# Interface mutations in a nanobody designed against a pyrophosphokinase

Target, 2-amino-4-hydroxy-6-hydroxymethyldihydropteridine pyrophosphokinase from Idiomarina: MKKYLCSLGSNIEPQRNFPQAQAALKALSGDISFSRNIPTSPVNMNTDRNFLNALFIIQTPMTANELKSEFNKIEEALGRDRSDPKRSLKDRTIDIDILGRVEDKPQVPGYLSSLLTDLGLAS

Starting nanobody (VHH): DVQLVESGGGLVQPGGSLRLSCAASESISPRNILAWYRQGPGEQRELVAVIFTEGFTRYADSVKGRFTISRDNAKNMVYLLMSNLRPEDTAVYYCNRFLGGPWGQGTQVTVSS

The site is largely helical. Target A23, A24, L28, I74, A77 and L78 form a nonpolar patch, bordered by R16, Q20, K73, R80 and D81. The nanobody, numbered sequentially, meets it with all three CDRs and some framework residues.

All structures and binding effects here are predictions, however plausible, and none is measured. Each design mutates the working design, the best so far, and is compared with it.

## Design 1: R58L and F98Y

Binder R58 (CDR2) touches target A77, L78 and D81 and hydrogen-bonds to the L78 backbone, despite the like charge of R16 nearby. Binder F98 (CDR3) rests against target A24, I74 and A77. Per the model, the pair probably impairs recognition severely. No reliable complex emerges. Leucine cannot supply the side-chain hydrogen bond, and tyrosine brings a hydroxyl to nonpolar surface, so either could be responsible.

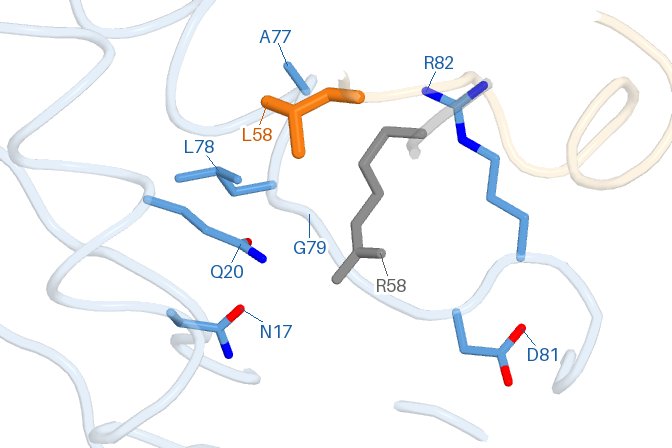
R58L near target A77, L78 and D81, with the old side chain gray, the new one orange and target residues blue. Each close-up shows one of several predicted models, with close polar atoms joined by dashes; some don't hold up in repeat predictions, and the text doesn't count them.

## Design 2: F52D and F56L

In CDR2, F52 lies against target Q20 and L78, and F56 against R16 and Q20. These mutations are predicted to weaken binding greatly. The model cannot place the variant with confidence. Losing both rings, with a charge introduced beside target L78, may cost too much packing.

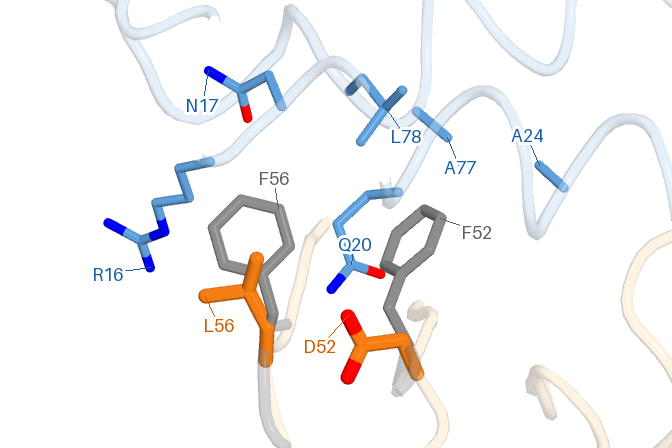
F52D and F56L overlaid on the earlier pose, near target R16, Q20 and L78.

## Design 3: F56Y and L99N

F56 covers target R16 and Q20, while L99 (CDR3) contacts L28, K73 and I74. Predicted binding strength seems far lower than for the working design. The binding mode is unresolved. Tyrosine keeps the ring, so a polar asparagine facing target L28 and I74 is the likelier cause, though it is not tested alone.

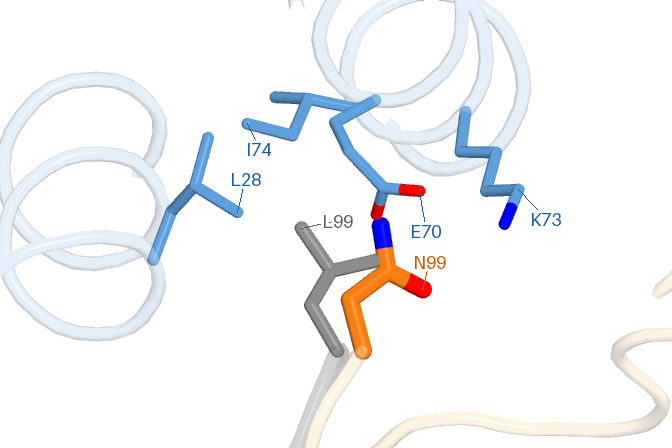
L99N overlaid on the earlier pose, near target L28, K73 and I74.

## Design 4: F56E and R58M

F56 sits against target R16 and Q20, and R58 bonds to the L78 backbone. Per the model, recognition probably suffers badly. No dependable pose results. Any attraction between glutamate and target R16 apparently cannot offset losing both the ring and arginine's hydrogen-bonding group.

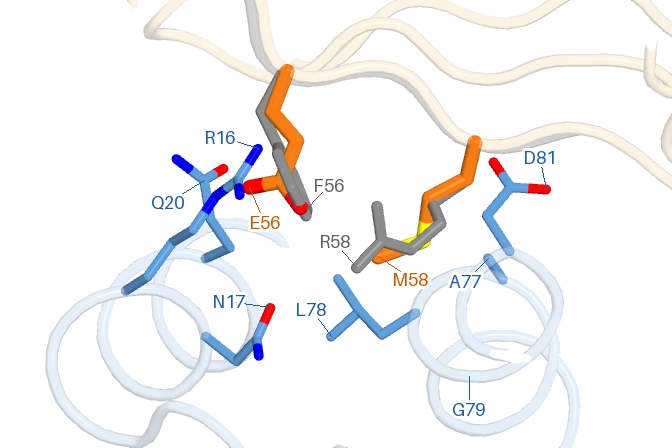
F56E and R58M overlaid on the earlier pose, near target R16, Q20 and L78.

## Design 5: N32D and E54D

Neither N32 (CDR1) nor E54 (CDR2) has a steady target contact. The pair is predicted to improve binding, and this becomes the working design. D32 remains out of contact, and D54 only grazes target R16 and Q20. The pose shifts: F52 gains target A77 and R58 bonds to its backbone, while F56 loses Q20 and R58 loses D81. A shorter acid near R16 may help, but the contacts do not clearly explain the gain.

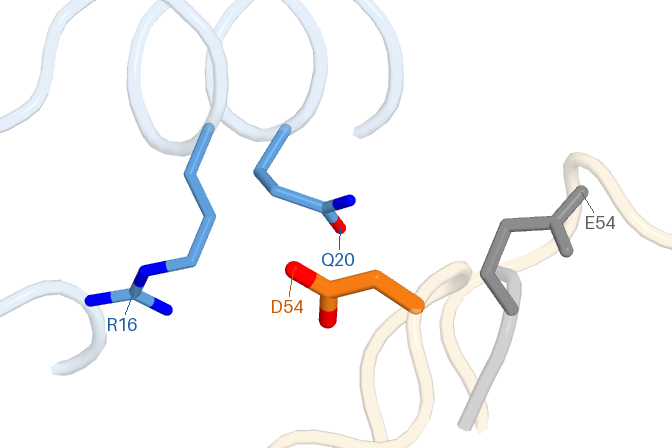
E54D near target R16 and Q20.

## Design 6: R58I

R58 now touches target A77 and hydrogen-bonds to its backbone. Modelled binding seems much weaker than for the working design. The variant has no well-defined placement. This single mutation suggests that arginine's reach and hydrogen bonding matter, since a short nonpolar branch offers neither.

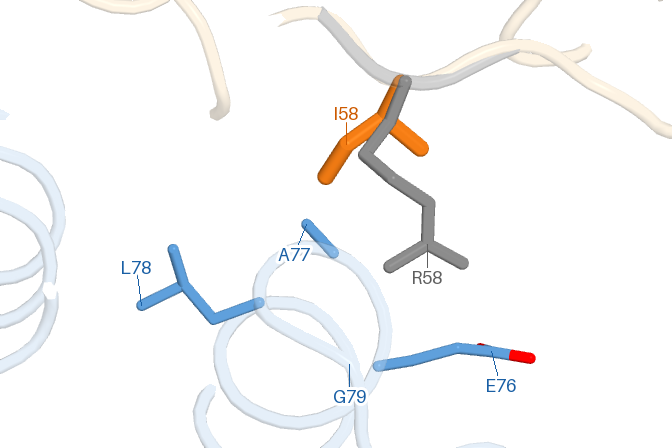
R58I overlaid on the earlier pose, near target A77 and L78.

## Design 7: F56D and R58H

F56 contacts target R16, and R58 holds the A77 backbone. Per the model, these mutations probably disrupt recognition heavily. The complex is again uncertain. Histidine can donate a hydrogen bond but may be too short, and aspartate gives up the ring's broad surface.

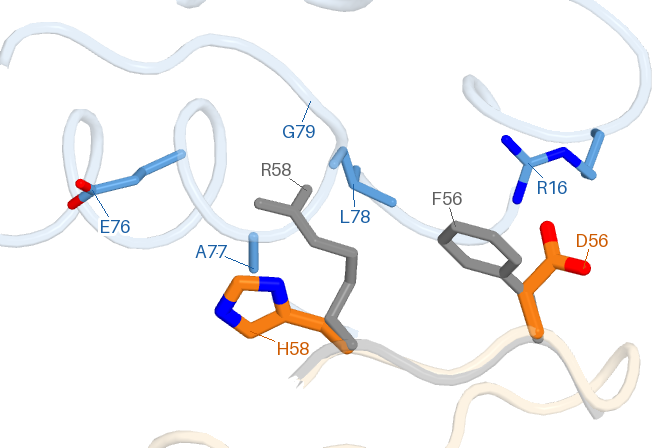
F56D and R58H overlaid on the earlier pose, near target R16 and A77.

## Design 8: I33Q and D54E

I33 (CDR1) nestles against target Q20, A23 and A24, while D54 brushes R16 and Q20. The pair is expected to reduce binding sharply. No credible pose is found. Because the starting design accommodates E54, suspicion falls mainly on the polar glutamine facing two target alanines.

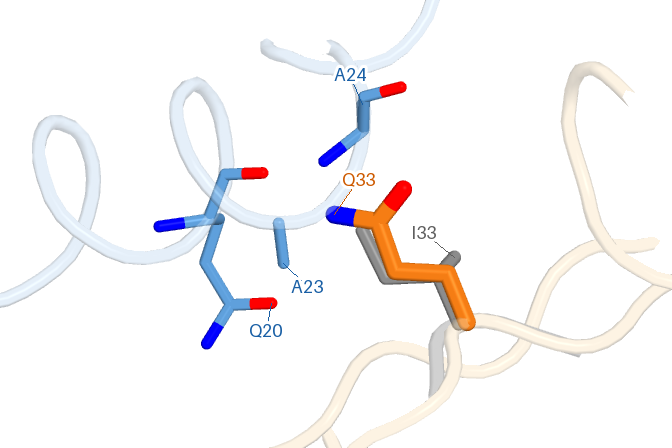
I33Q overlaid on the earlier pose, near target Q20, A23 and A24.

## Design 9: I33E and F56Q

I33 covers target Q20, A23 and A24, and F56 meets R16. Expected binding strength falls far below that of the working design. The model settles on no clear arrangement. Burying a carboxylate against alanines is likely costly, though the lost ring may also contribute.

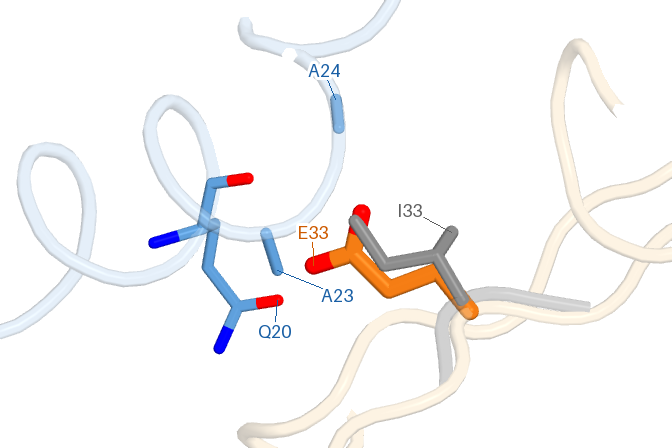
I33E overlaid on the earlier pose, near target Q20, A23 and A24.

## Design 10: F52M and T53D

F52 spans target Q20, A77 and L78. T53 (CDR2) hydrogen-bonds to Q20 through both backbone and side chain. Per the model, recognition is probably much poorer. The variant lacks a trustworthy pose. Flexible methionine may replace the flat ring poorly, and aspartate may disturb the fit around Q20.

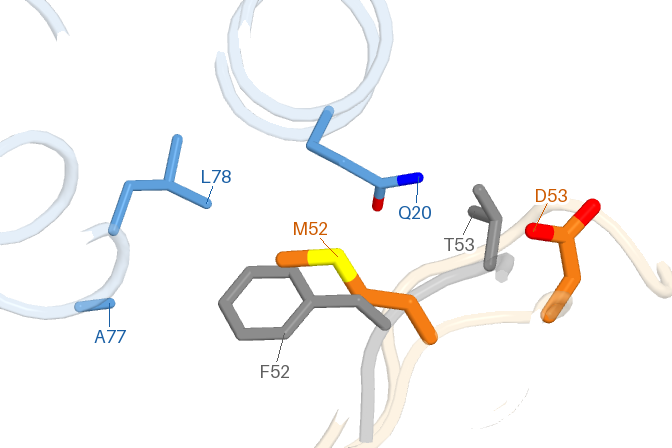
F52M and T53D overlaid on the earlier pose, near target Q20, A77 and L78.

## Design 11: R31N and G55D

R31 (CDR1) only skims target A23, and G55 (CDR2) has no steady contact. These mutations are predicted to strengthen binding, and they join the working design. Neither new residue contacts the target consistently. F56 regains target Q20, while F52 loses A77 and R58 loses its bond to that backbone. The cause is unclear, although a more negative binder may suit the site's basic border.

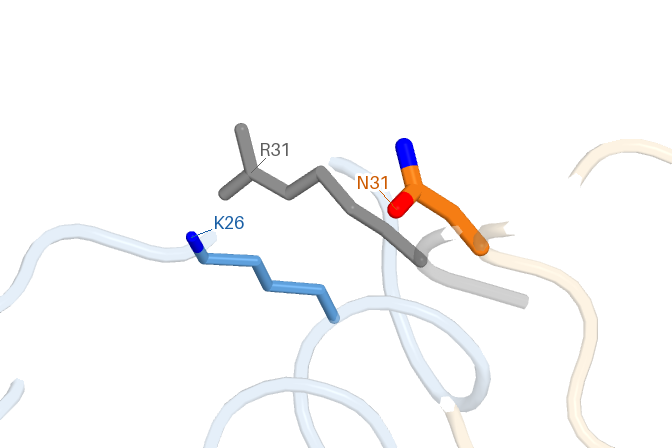
R31N near target K26.

## Design 12: T53I

T53 hydrogen-bonds to target Q20 through its backbone and its hydroxyl. Predicted binding seems stronger than for the working design, so I53 is carried forward. It keeps the backbone bond and adds contact with target A23. Isoleucine shares threonine's β-branched shape, and its extra nonpolar surface apparently outweighs the lost hydroxyl.

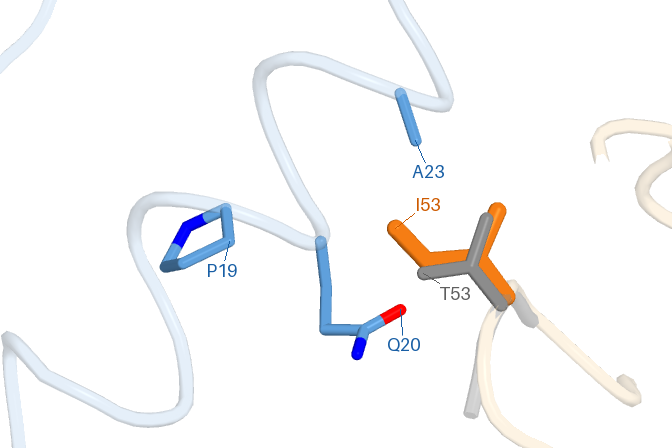
T53I near target P19, Q20 and A23.

## Design 13: I53F

I53 bonds to target Q20 through its backbone and leans on A23. Per the model, I53F probably impairs recognition severely. F53 touches target P19, Q20 and A23, but the backbone bond disappears. The ring may be too bulky to let the loop sit close to the helix.

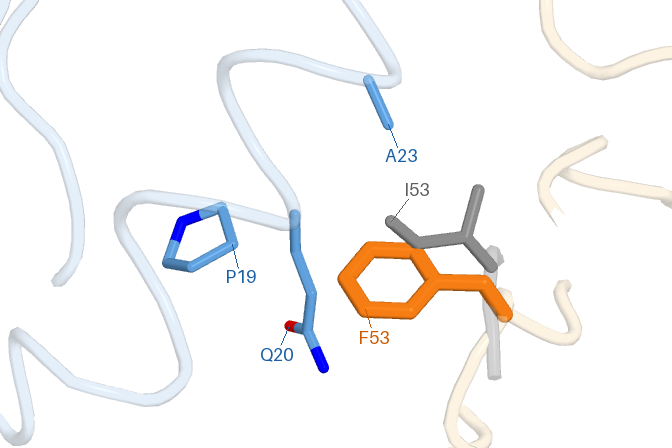
I53F near target P19, Q20 and A23.

## Design 14: I53L and F56I

I53 engages target Q20 and A23, and F56 covers R16 and Q20. The pair is expected to weaken binding greatly. L53 keeps the backbone bond and touches P19, Q20 and A23, but I56 makes no lasting contact. I33 trades target A24 for Q20, and D54 gains a bond to Q20. L99 loses target L28, and R58 loses a bond it had acquired to N17. The missing ring or leucine's different branching may unsettle the wider interface.

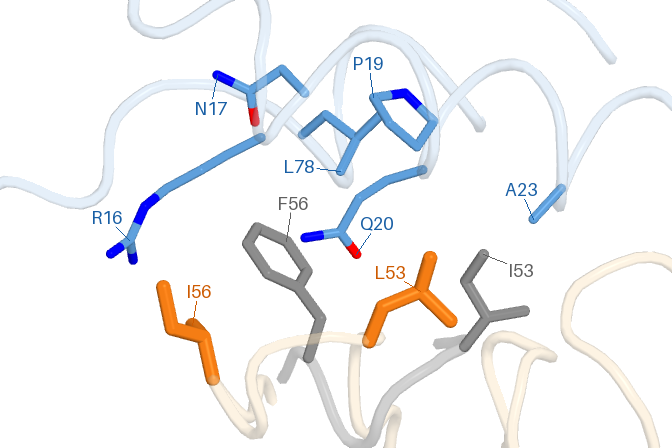
I53L and F56I near target R16, P19, Q20 and A23.

## Design 15: I53S and R58D

I53 contacts target Q20 and A23. R58, still near R16, hydrogen-bonds to target N17 and the L78 backbone and forms a salt bridge with D81. Computed binding strength seems far lower than for the working design. S53 keeps the Q20 backbone bond but loses A23, and D58 has no steady partner. The pose shifts, with I33 leaving target A23 and A24 and F56 leaving R16. New contacts, including a salt bridge from D54 to target R16, apparently cannot compensate, and target D81 may repel D58.

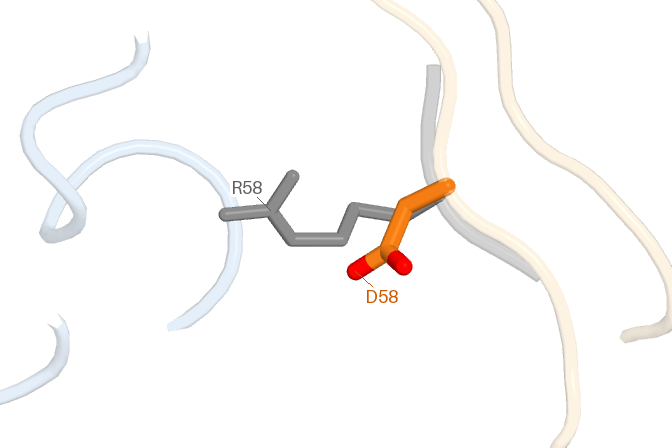
R58D with the earlier binder overlaid on the new pose, and no target residue close enough to be drawn.

## Design 16: I33L and F52T

I33 rests on target A23 and A24, and F52 on Q20 and L78. Per the model, the pair probably damages recognition badly. No convincing complex forms. Threonine likely leaves much of the ring's space empty, and leucine may fit the alanines differently.

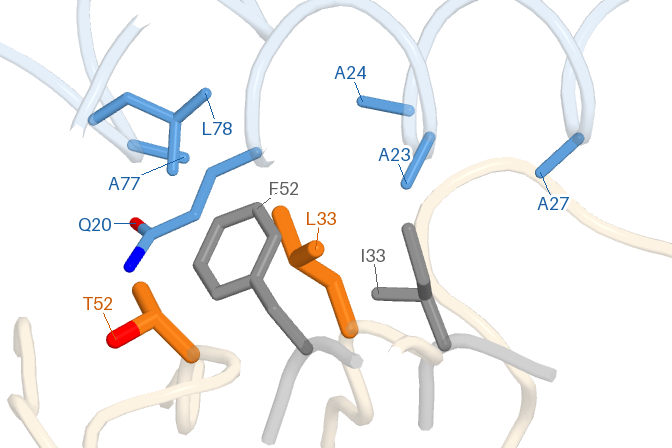
I33L and F52T overlaid on the earlier pose, near target Q20, A23, A24 and L78.

## The final design

Design 12 is the best overall: DVQLVESGGGLVQPGGSLRLSCAASESISPNDILAWYRQGPGEQRELVAVIFIDDFTRYADSVKGRFTISRDNAKNMVYLLMSNLRPEDTAVYYCNRFLGGPWGQGTQVTVSS

It carries R31N, N32D, T53I, E54D and G55D and is predicted to bind far better than the starting nanobody, with moderate confidence in the interface.

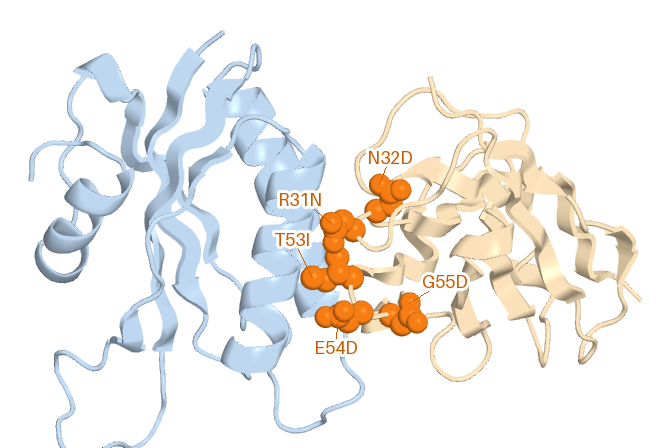
The final complex, with the target pale blue, the binder pale orange and side chains that differ from the start as orange spheres.

## What the target wants from a binder

The predictions favor nonpolar coverage of the helical patch: binder I33 on target A23 and A24, F98 on A24, I74 and A77, and L99 on L28, K73 and I74. They also favor the rings of F52 and F56 against target L78, Q20 and R16. These five positions are mutated only in pairs, so their individual weights remain uncertain.

Single mutations support arginine at binder position 58, reaching target N17, L78 and D81, and isoleucine at 53, touching A23 while its backbone bonds to Q20. Framework D61 and K64 add salt bridges with target R82 and D81. Outside this core, the predictions favor the small polar or acidic residues introduced in pairs at 31, 32, 54 and 55, for reasons that remain unclear.

The predictions argue against replacing R58, putting a bulky ring at 53, removing the CDR2 phenylalanines, or placing polar groups against the nonpolar patch.